How can a small helical protein cover a greasy patch that has acidic groups along its edge? That was the problem posed by an HTH domain-containing protein from a Bacteroidales bacterium. Its site combined aliphatic side chains, tyrosines and carboxylates on helices with a pair of phenylalanines on a terminal loop.

Target sequence: MPGLKYINRLSQLDRLIKFQCTGTSKDLASKLGISERQLFYYLSDLRELGADIRFNLFKKTYEYVKDYELHFF

Starting minibinder, 89 residues: QLRRARRLFRRYANLSLEEQERLANQYADRLSERQARRIIRILRRVKRENPDISDEDLFVEVVRRMEEEEGEVDLEAMVAFFFAVRNRV

The two are predicted to dock like this:
Amino acid sequence: MPGLKYINRLSQLDRLIKFQCTGTSKDLASKLGISERQLFYYLSDLRELGADIRFNLFKKTYEYVKDYELHFF
Amino acid sequence: QLRRARRLFRRYANLSLEEQERLANQYADRLSERQARRIIRILRRVKRENPDISDEDLFVEVVRRMEEEEGEVDLEAMVAFFFAVRNRV
Repeated sequence: MPGLKYINRLSQLDRLIKFQCTGTSKDLASKLGISERQLFYYLSDLRELGADIRFNLFKKTYEYVKDYELHFF
Repeated sequence: QLRRARRLFRRYANLSLEEQERLANQYADRLSERQARRIIRILRRVKRENPDISDEDLFVEVVRRMEEEEGEVDLEAMVAFFFAVRNRV
């Protein structure tokens, strides 16, 4: 995948998590137009970028455990 | 090649946001996702090592490290990508 699309997908993922609009991993992967395997790589990338992400079973959404601002550098 | 990287950075820095976006669409996608991920990791490491580094020196250092790891690099793609990433909200 081209590098610019990668940045845009990470930014889209960040927005969905921030606003608690993801659904399950299957729902979120579908919203992003990627596989669940690719989604888990992107979640790992966000964690490497400093995010603390959990899945909230009651809300059925991924969420940031504490305030997070996506910065690539 | 590092002097060329610095001159190219300076040229891009003087462009409008619209021009930088146009060039990102033209050149930045020549980088693979793997290369983009690696550039971001390097950017963050350099910034952590030297928090007060200028954007220009940061870009030049990223070019240097990418050349060490991957050999010859596409400077146009890299500078376009750098500004695309910097301009993200």

Every structure and outcome here was predicted by computer, and none was tested at the bench. Each variant carried one binder mutation and was compared with the incumbent, the best design up to that point.

The first variant changed Arg44 to Glu in helix 3. The arginine lay against the target's Leu49, Phe72 and Phe73 and hydrogen-bonded to the His71 backbone. Predicted binding was improved. Glutamate kept only the Leu49 and Phe72 contacts, but binder Ile40 reached target Leu49, and binder Arg41 gained a salt bridge to target Asp45. The benefit may have come from this resettling of the helix. The variant became the incumbent, carrying Glu44 forward.

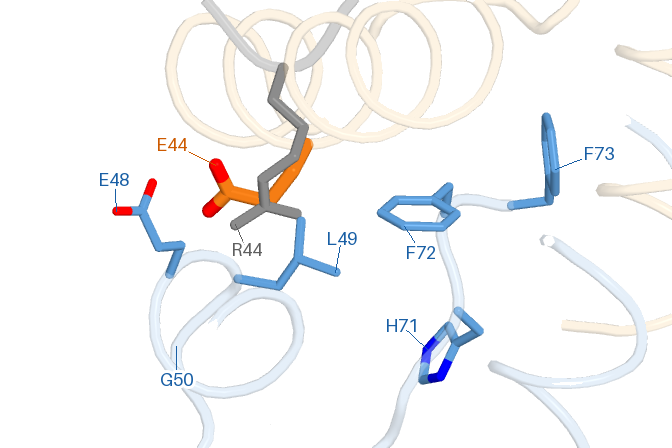
Arg44 to Glu, with the old side chain gray, the new one orange, and target residues including Leu49, Phe72 and Phe73 blue. Throughout, dashed lines are the polar contacts of just the one model drawn; the text counts only contacts that most of the models share.

In helix 5, Arg88 to Tyr replaced a residue that rested on the target's Ile7 and hydrogen-bonded to Asn8. Predicted affinity fell sharply. No reliable bound arrangement emerged, so one can only suspect that a rigid ring could not reproduce arginine's flexible reach.

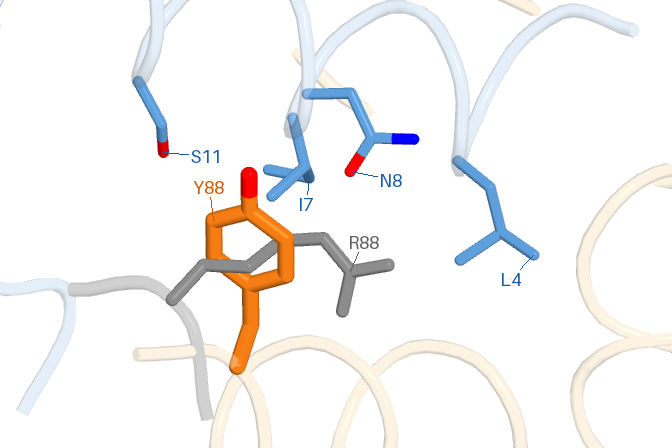
Arg88 to Tyr beside target Ile7, Asn8 and Ser11.

Arg37 to Phe altered a helix 3 residue that touched the target's Tyr6 and formed a salt bridge with Asp45. The predicted effect was negative. The ring kept both neighbours and added target Glu48 and Leu49, but could not pair charges. Extra contact was probably poor compensation beside two carboxylates.

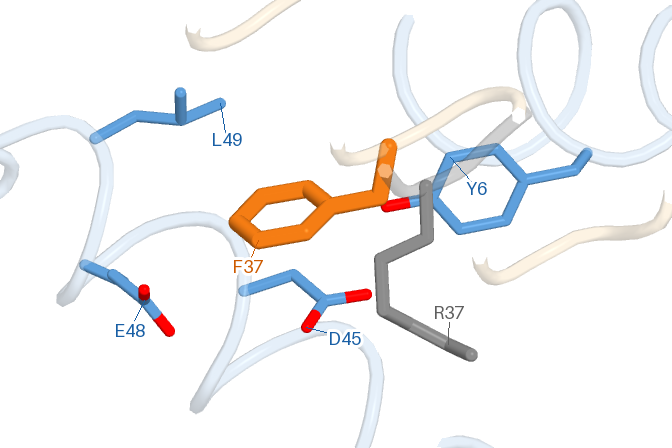
Arg37 to Phe among target Tyr6, Asp45, Glu48 and Leu49.

The adjacent mutation, Ala36 to Glu, concerned a methyl group nestled against the target's Gly3 and Tyr6. It was predicted to weaken binding greatly. The binder shifted, Glu36 formed a salt bridge with target Lys5, and the backbone hydrogen bond from binder Leu31 to target Gly3 broke. The original space apparently could not house a long, charged side chain.

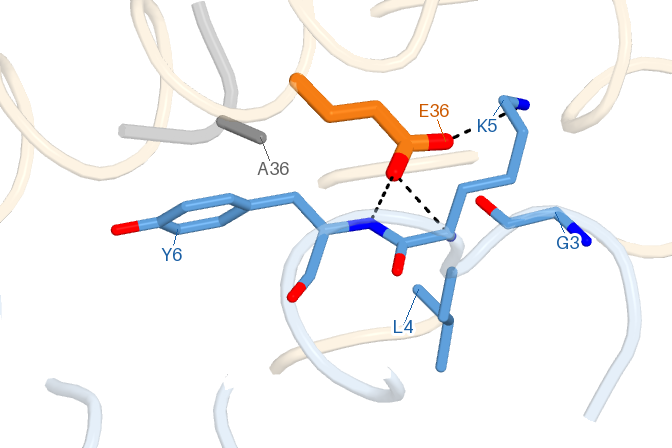
Ala36 to Glu near target Gly3, Leu4, Lys5 and Tyr6.

Arg86 to Met changed a helix 5 residue lying against the target's Phe73. Predicted binding was much reduced. Methionine only grazed target Phe72, and Asp55 and Leu58 in binder helix 4 also lost Phe73. Arginine may have organized the surroundings of that ring in a way a neutral chain could not.

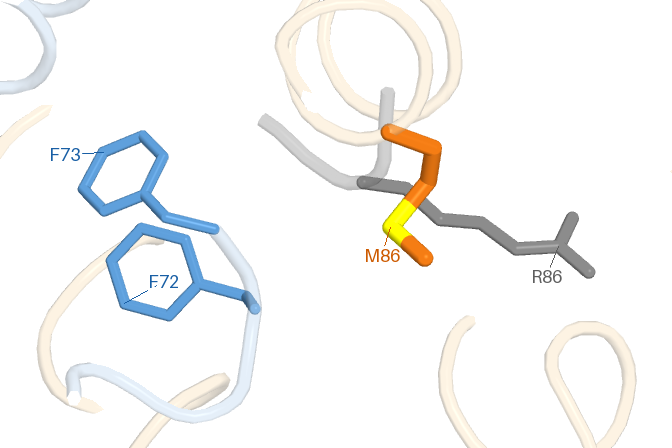
Arg86 to Met with target Phe72 and Phe73.

One turn away, Phe82 to Leu altered another neighbour of the target's Phe73. Predicted affinity fell steeply. Leucine still met the ring, although binder Val85 lost it and binder Ala36 parted from target Tyr6. These modest rearrangements did not clearly explain so large a penalty.

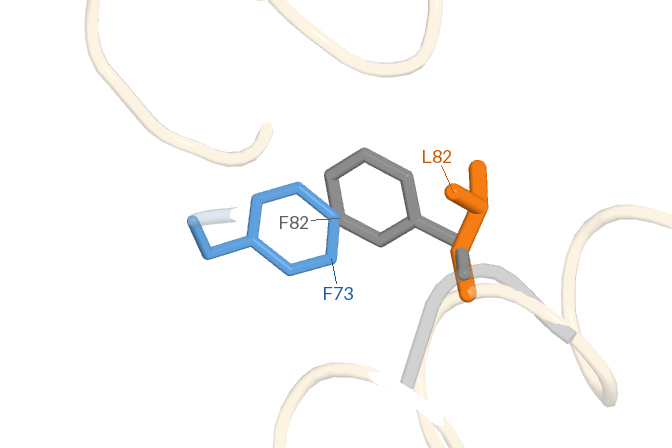
Phe82 to Leu beside target Phe73.

Leu31 to Ala lay in the loop before helix 3, where the binder's backbone hydrogen-bonded to that of target Gly3. The predicted effect was strongly negative. That bond survived, but binder Ala36 lost target Tyr6, and binder Arg41 lost its bridge to target Asp45. Leucine may have helped position the helix from within the binder.

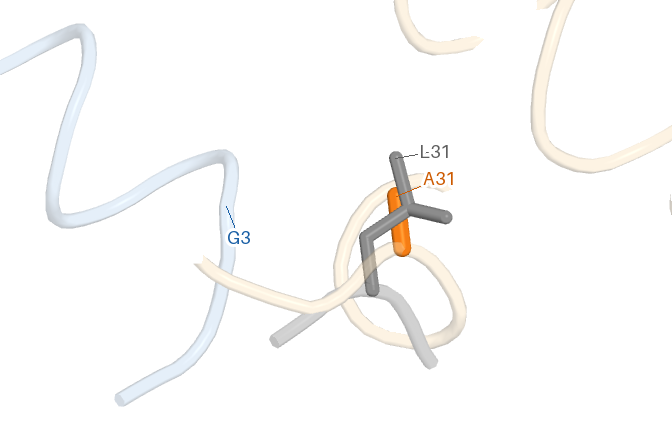
Leu31 to Ala next to target Gly3.

In helix 5, Phe81 to His exchanged the ring that covered the target's Gly3 and Ile7. Predicted binding was greatly reduced. Histidine merely brushed those residues and Leu4, suggesting that a smaller, more polar ring suited this nonpolar surface poorly.

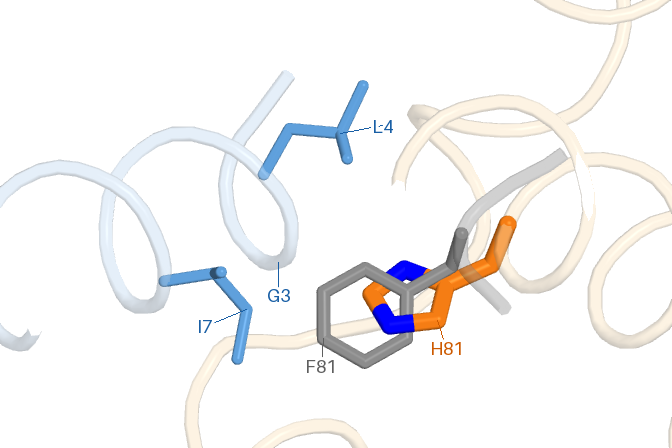
Phe81 to His with target Gly3, Leu4 and Ile7.

Arg86 to Glu reversed the charge of a side chain resting on the target's Phe73. This was predicted to weaken binding severely. Glutamate found no lasting partner on the target, and binder Asp55 and Leu58 again lost Phe73. Since neutral methionine had done similar damage, losing arginine probably mattered more than adding negative charge.

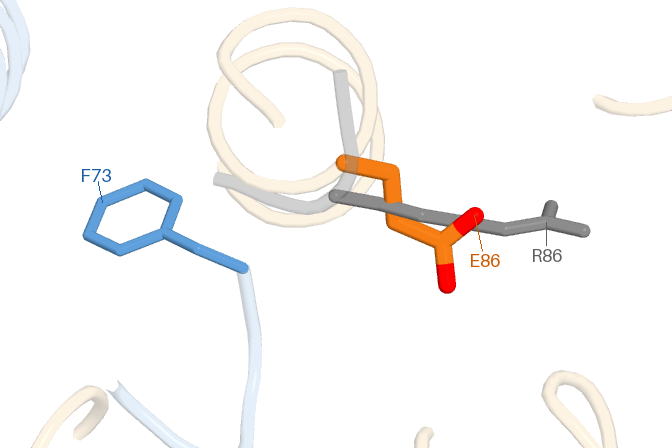
Arg86 to Glu near target Phe73.

At the start of helix 3, Glu33 to Lys replaced a residue touching the target's Tyr6. Predicted affinity fell a long way. Lysine retained Tyr6 and added contact and a backbone hydrogen bond with target Met1, while binder Ala36 lost Tyr6. Positive charge may have been unwelcome near the target's Lys5 and Arg9.

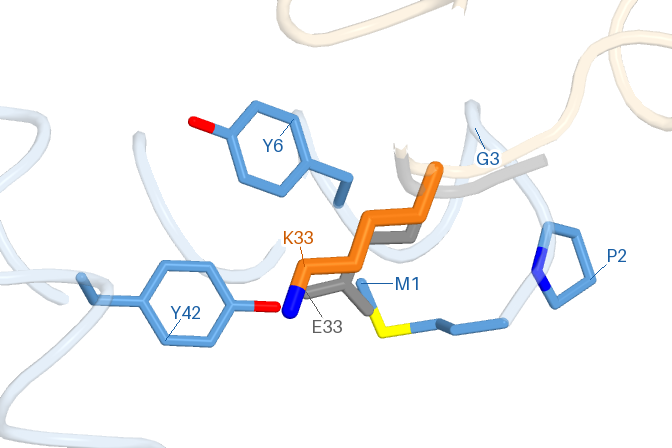
Glu33 to Lys with target Met1, Pro2, Tyr6 and Tyr42.

Ala24 to Gly removed a helix 2 methyl group that scarcely reached the target's Leu4. The predicted effect was large and negative. Glycine stayed just as peripheral, yet binder Leu43 and Glu44 both lost target Phe72. Local contacts offered no explanation, though glycine's flexibility might have loosened the supporting helix.

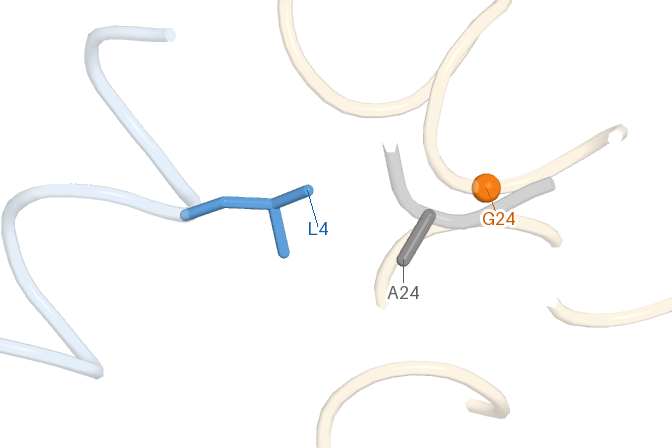
Ala24 to Gly near target Leu4.

Arg86 to Val put a short, branched side chain where arginine had met the target's Phe73. Predicted binding was sharply reduced. Valine made no persistent target contact, and binder Asp55 lost Phe73. Taken with methionine and glutamate, this suggested that the position depended on arginine's reach, its charge, or both.

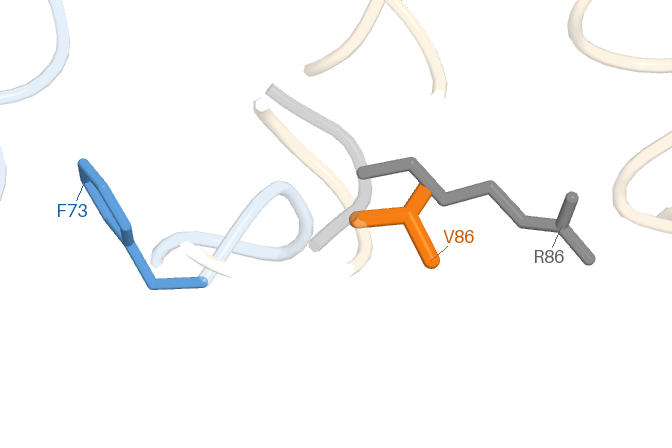
Arg86 to Val with target Phe73.

In the middle of helix 3, Ile40 to Ala shortened a side chain spanning the target's Leu49 and Phe72. Predicted affinity fell heavily. Alanine reached only Phe72, probably leaving a hydrophobic space underfilled at the centre of the interface.

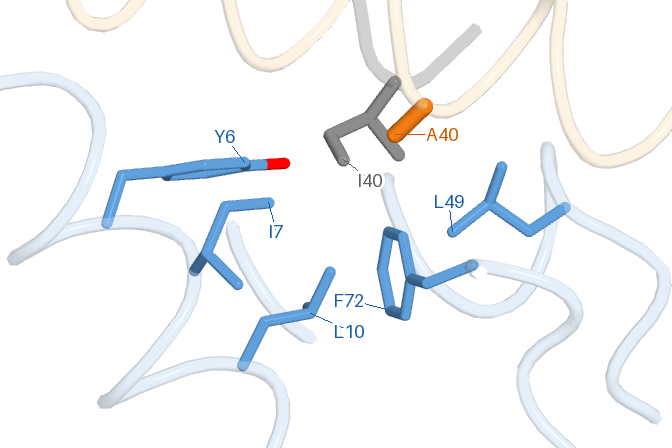
Ile40 to Ala among target Tyr6, Ile7, Leu10, Leu49 and Phe72.

Glu33 to Met removed the charge from a side chain leaning on the target's Tyr6. Predicted binding was essentially unchanged, and the incumbent stayed. Methionine touched target Pro2 instead, and binder Val89 gained a backbone hydrogen bond to target His71. The acid thus seemed dispensable, which pointed to lysine's positive charge as the earlier difficulty.

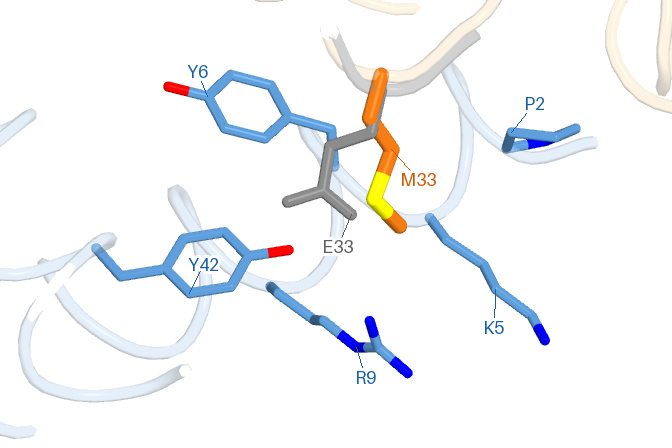
Glu33 to Met with target Pro2, Lys5, Tyr6 and Arg9.

In helix 2, Ala28 to Ser added a hydroxyl to a residue at the fringe of the target's Gly3 and Leu4. The predicted effect was about neutral, and the mutation was not kept. Serine remained equally marginal and other contacts held, presumably because there was room for so small an addition.

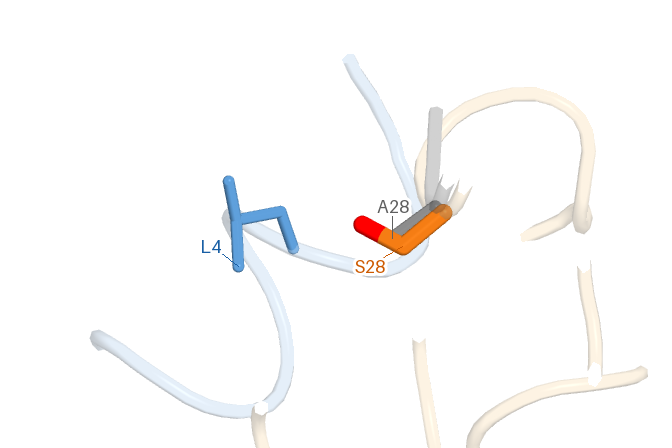
Ala28 to Ser beside target Leu4.

Phe81 to Asn substituted a small amide for the ring over the target's Gly3 and Ile7. It was predicted to weaken binding substantially. Asparagine lost both and only skimmed target Leu4. As with histidine, the likely cost was the loss of broad hydrophobic cover.

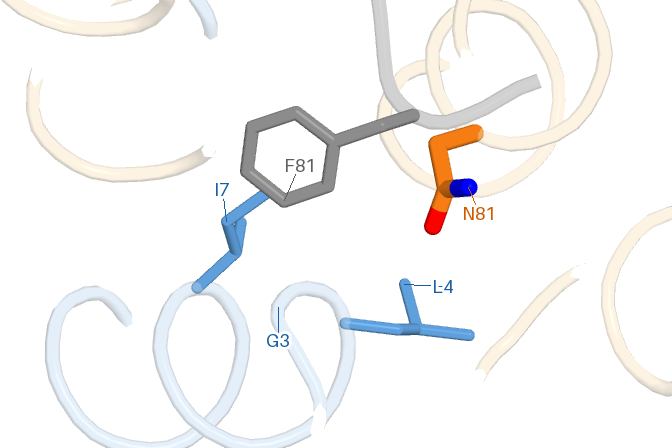
Phe81 to Asn near target Gly3, Leu4 and Ile7.

Phe82 to Ile placed a branched aliphatic group where the binder's ring had met the target's Phe73. Predicted affinity rose. Isoleucine kept that contact, and binder Leu43 gained Phe73 as Val85 gave it up. Unlike its isomer leucine, it also preserved the contact of binder Ala36 with target Tyr6, so shape probably mattered more than size. This variant, with Glu44 and Ile82, became the incumbent.

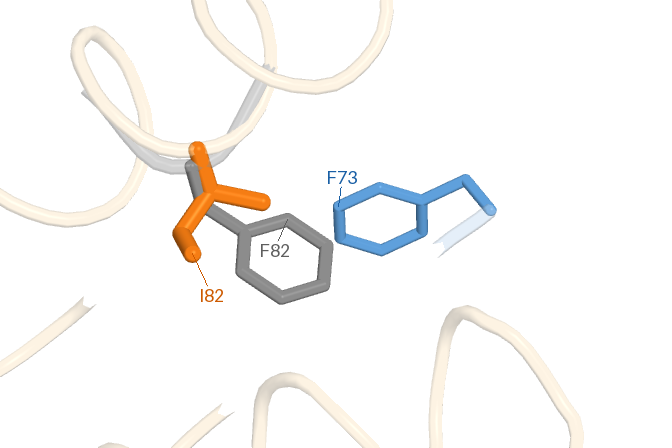
Phe82 to Ile beside target Phe73.

Arg88 to Glu reversed the charge of the helix 5 residue that lay along the target's Ile7 and hydrogen-bonded to Asn8. The predicted effect was strongly negative. Glutamate lost both interactions and hardly reached target Ser11. Together with the tyrosine result, this suggested a need for a long, flexible hydrogen-bond donor.

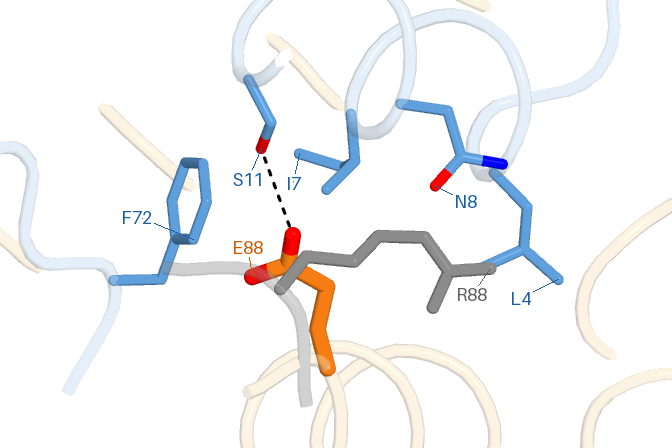
Arg88 to Glu with target Ile7, Asn8 and Ser11.

In helix 3, Lys47 to Arg changed a residue in only glancing contact with the target's Phe72. Predicted binding was greatly reduced. Arginine hydrogen-bonded to the Phe72 backbone and lay against Phe73, but binder Leu43, Arg88 and Val89 lost their packing with target Phe72, Ile7 and Ser11, respectively. The new interactions may have come at the expense of the wider fit.

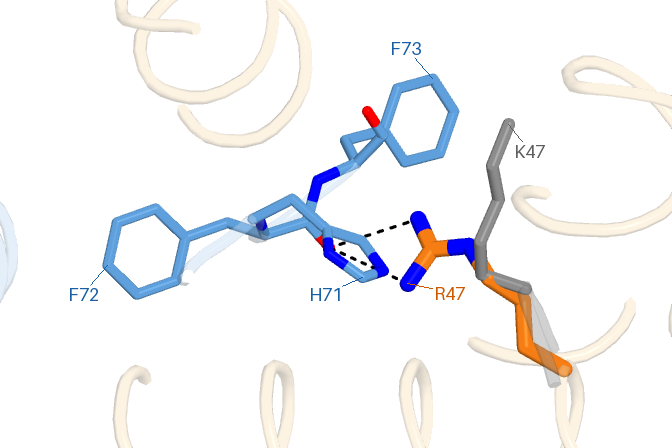
Lys47 to Arg near target His71, Phe72 and Phe73.

The best design overall combined Arg44 to Glu with Phe82 to Ile. Its predicted binding was greatly improved over the start, and its interface was modelled with confidence.

Final sequence: QLRRARRLFRRYANLSLEEQERLANQYADRLSERQARRIIRILERVKRENPDISDEDLFVEVVRRMEEEEGEVDLEAMVAFIFAVRNRV

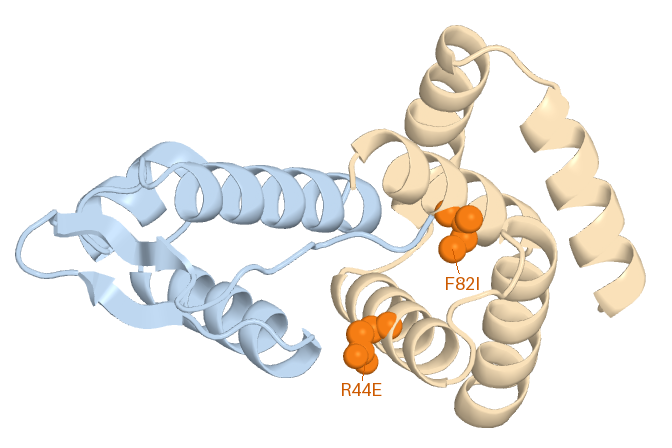
The whole final complex, with the target pale blue, the binder pale orange, and the side chains of Glu44 and Ile82 as orange spheres.

The predictions favored a hydrophobic centre built mainly from binder helices 3 and 5. It called for an aliphatic side chain with the bulk of Ile40 against target Leu49 and Phe72, a large nonpolar ring at position 81 over target Gly3 and Ile7, and a small residue at position 36 beside target Tyr6. The target's Phe73 was surrounded by binder Leu43, Asp55, Leu58, Ile82 and Arg86, with isoleucine preferred at 82 and arginine preferred to every replacement tried at 86.

Around that centre, the predictions favored binder Arg37 paired with target Asp45, binder Arg88 reaching target Ile7 and Asn8, and glutamate over arginine at position 44. They tolerated methionine at binder position 33 and serine at 28. They disfavored lysine at 33, glutamate at 36, arginine at 47, leucine at 82 and smaller polar residues at 81, as well as trimming Ala24 or Leu31, whose side chains may have supported the interface from behind.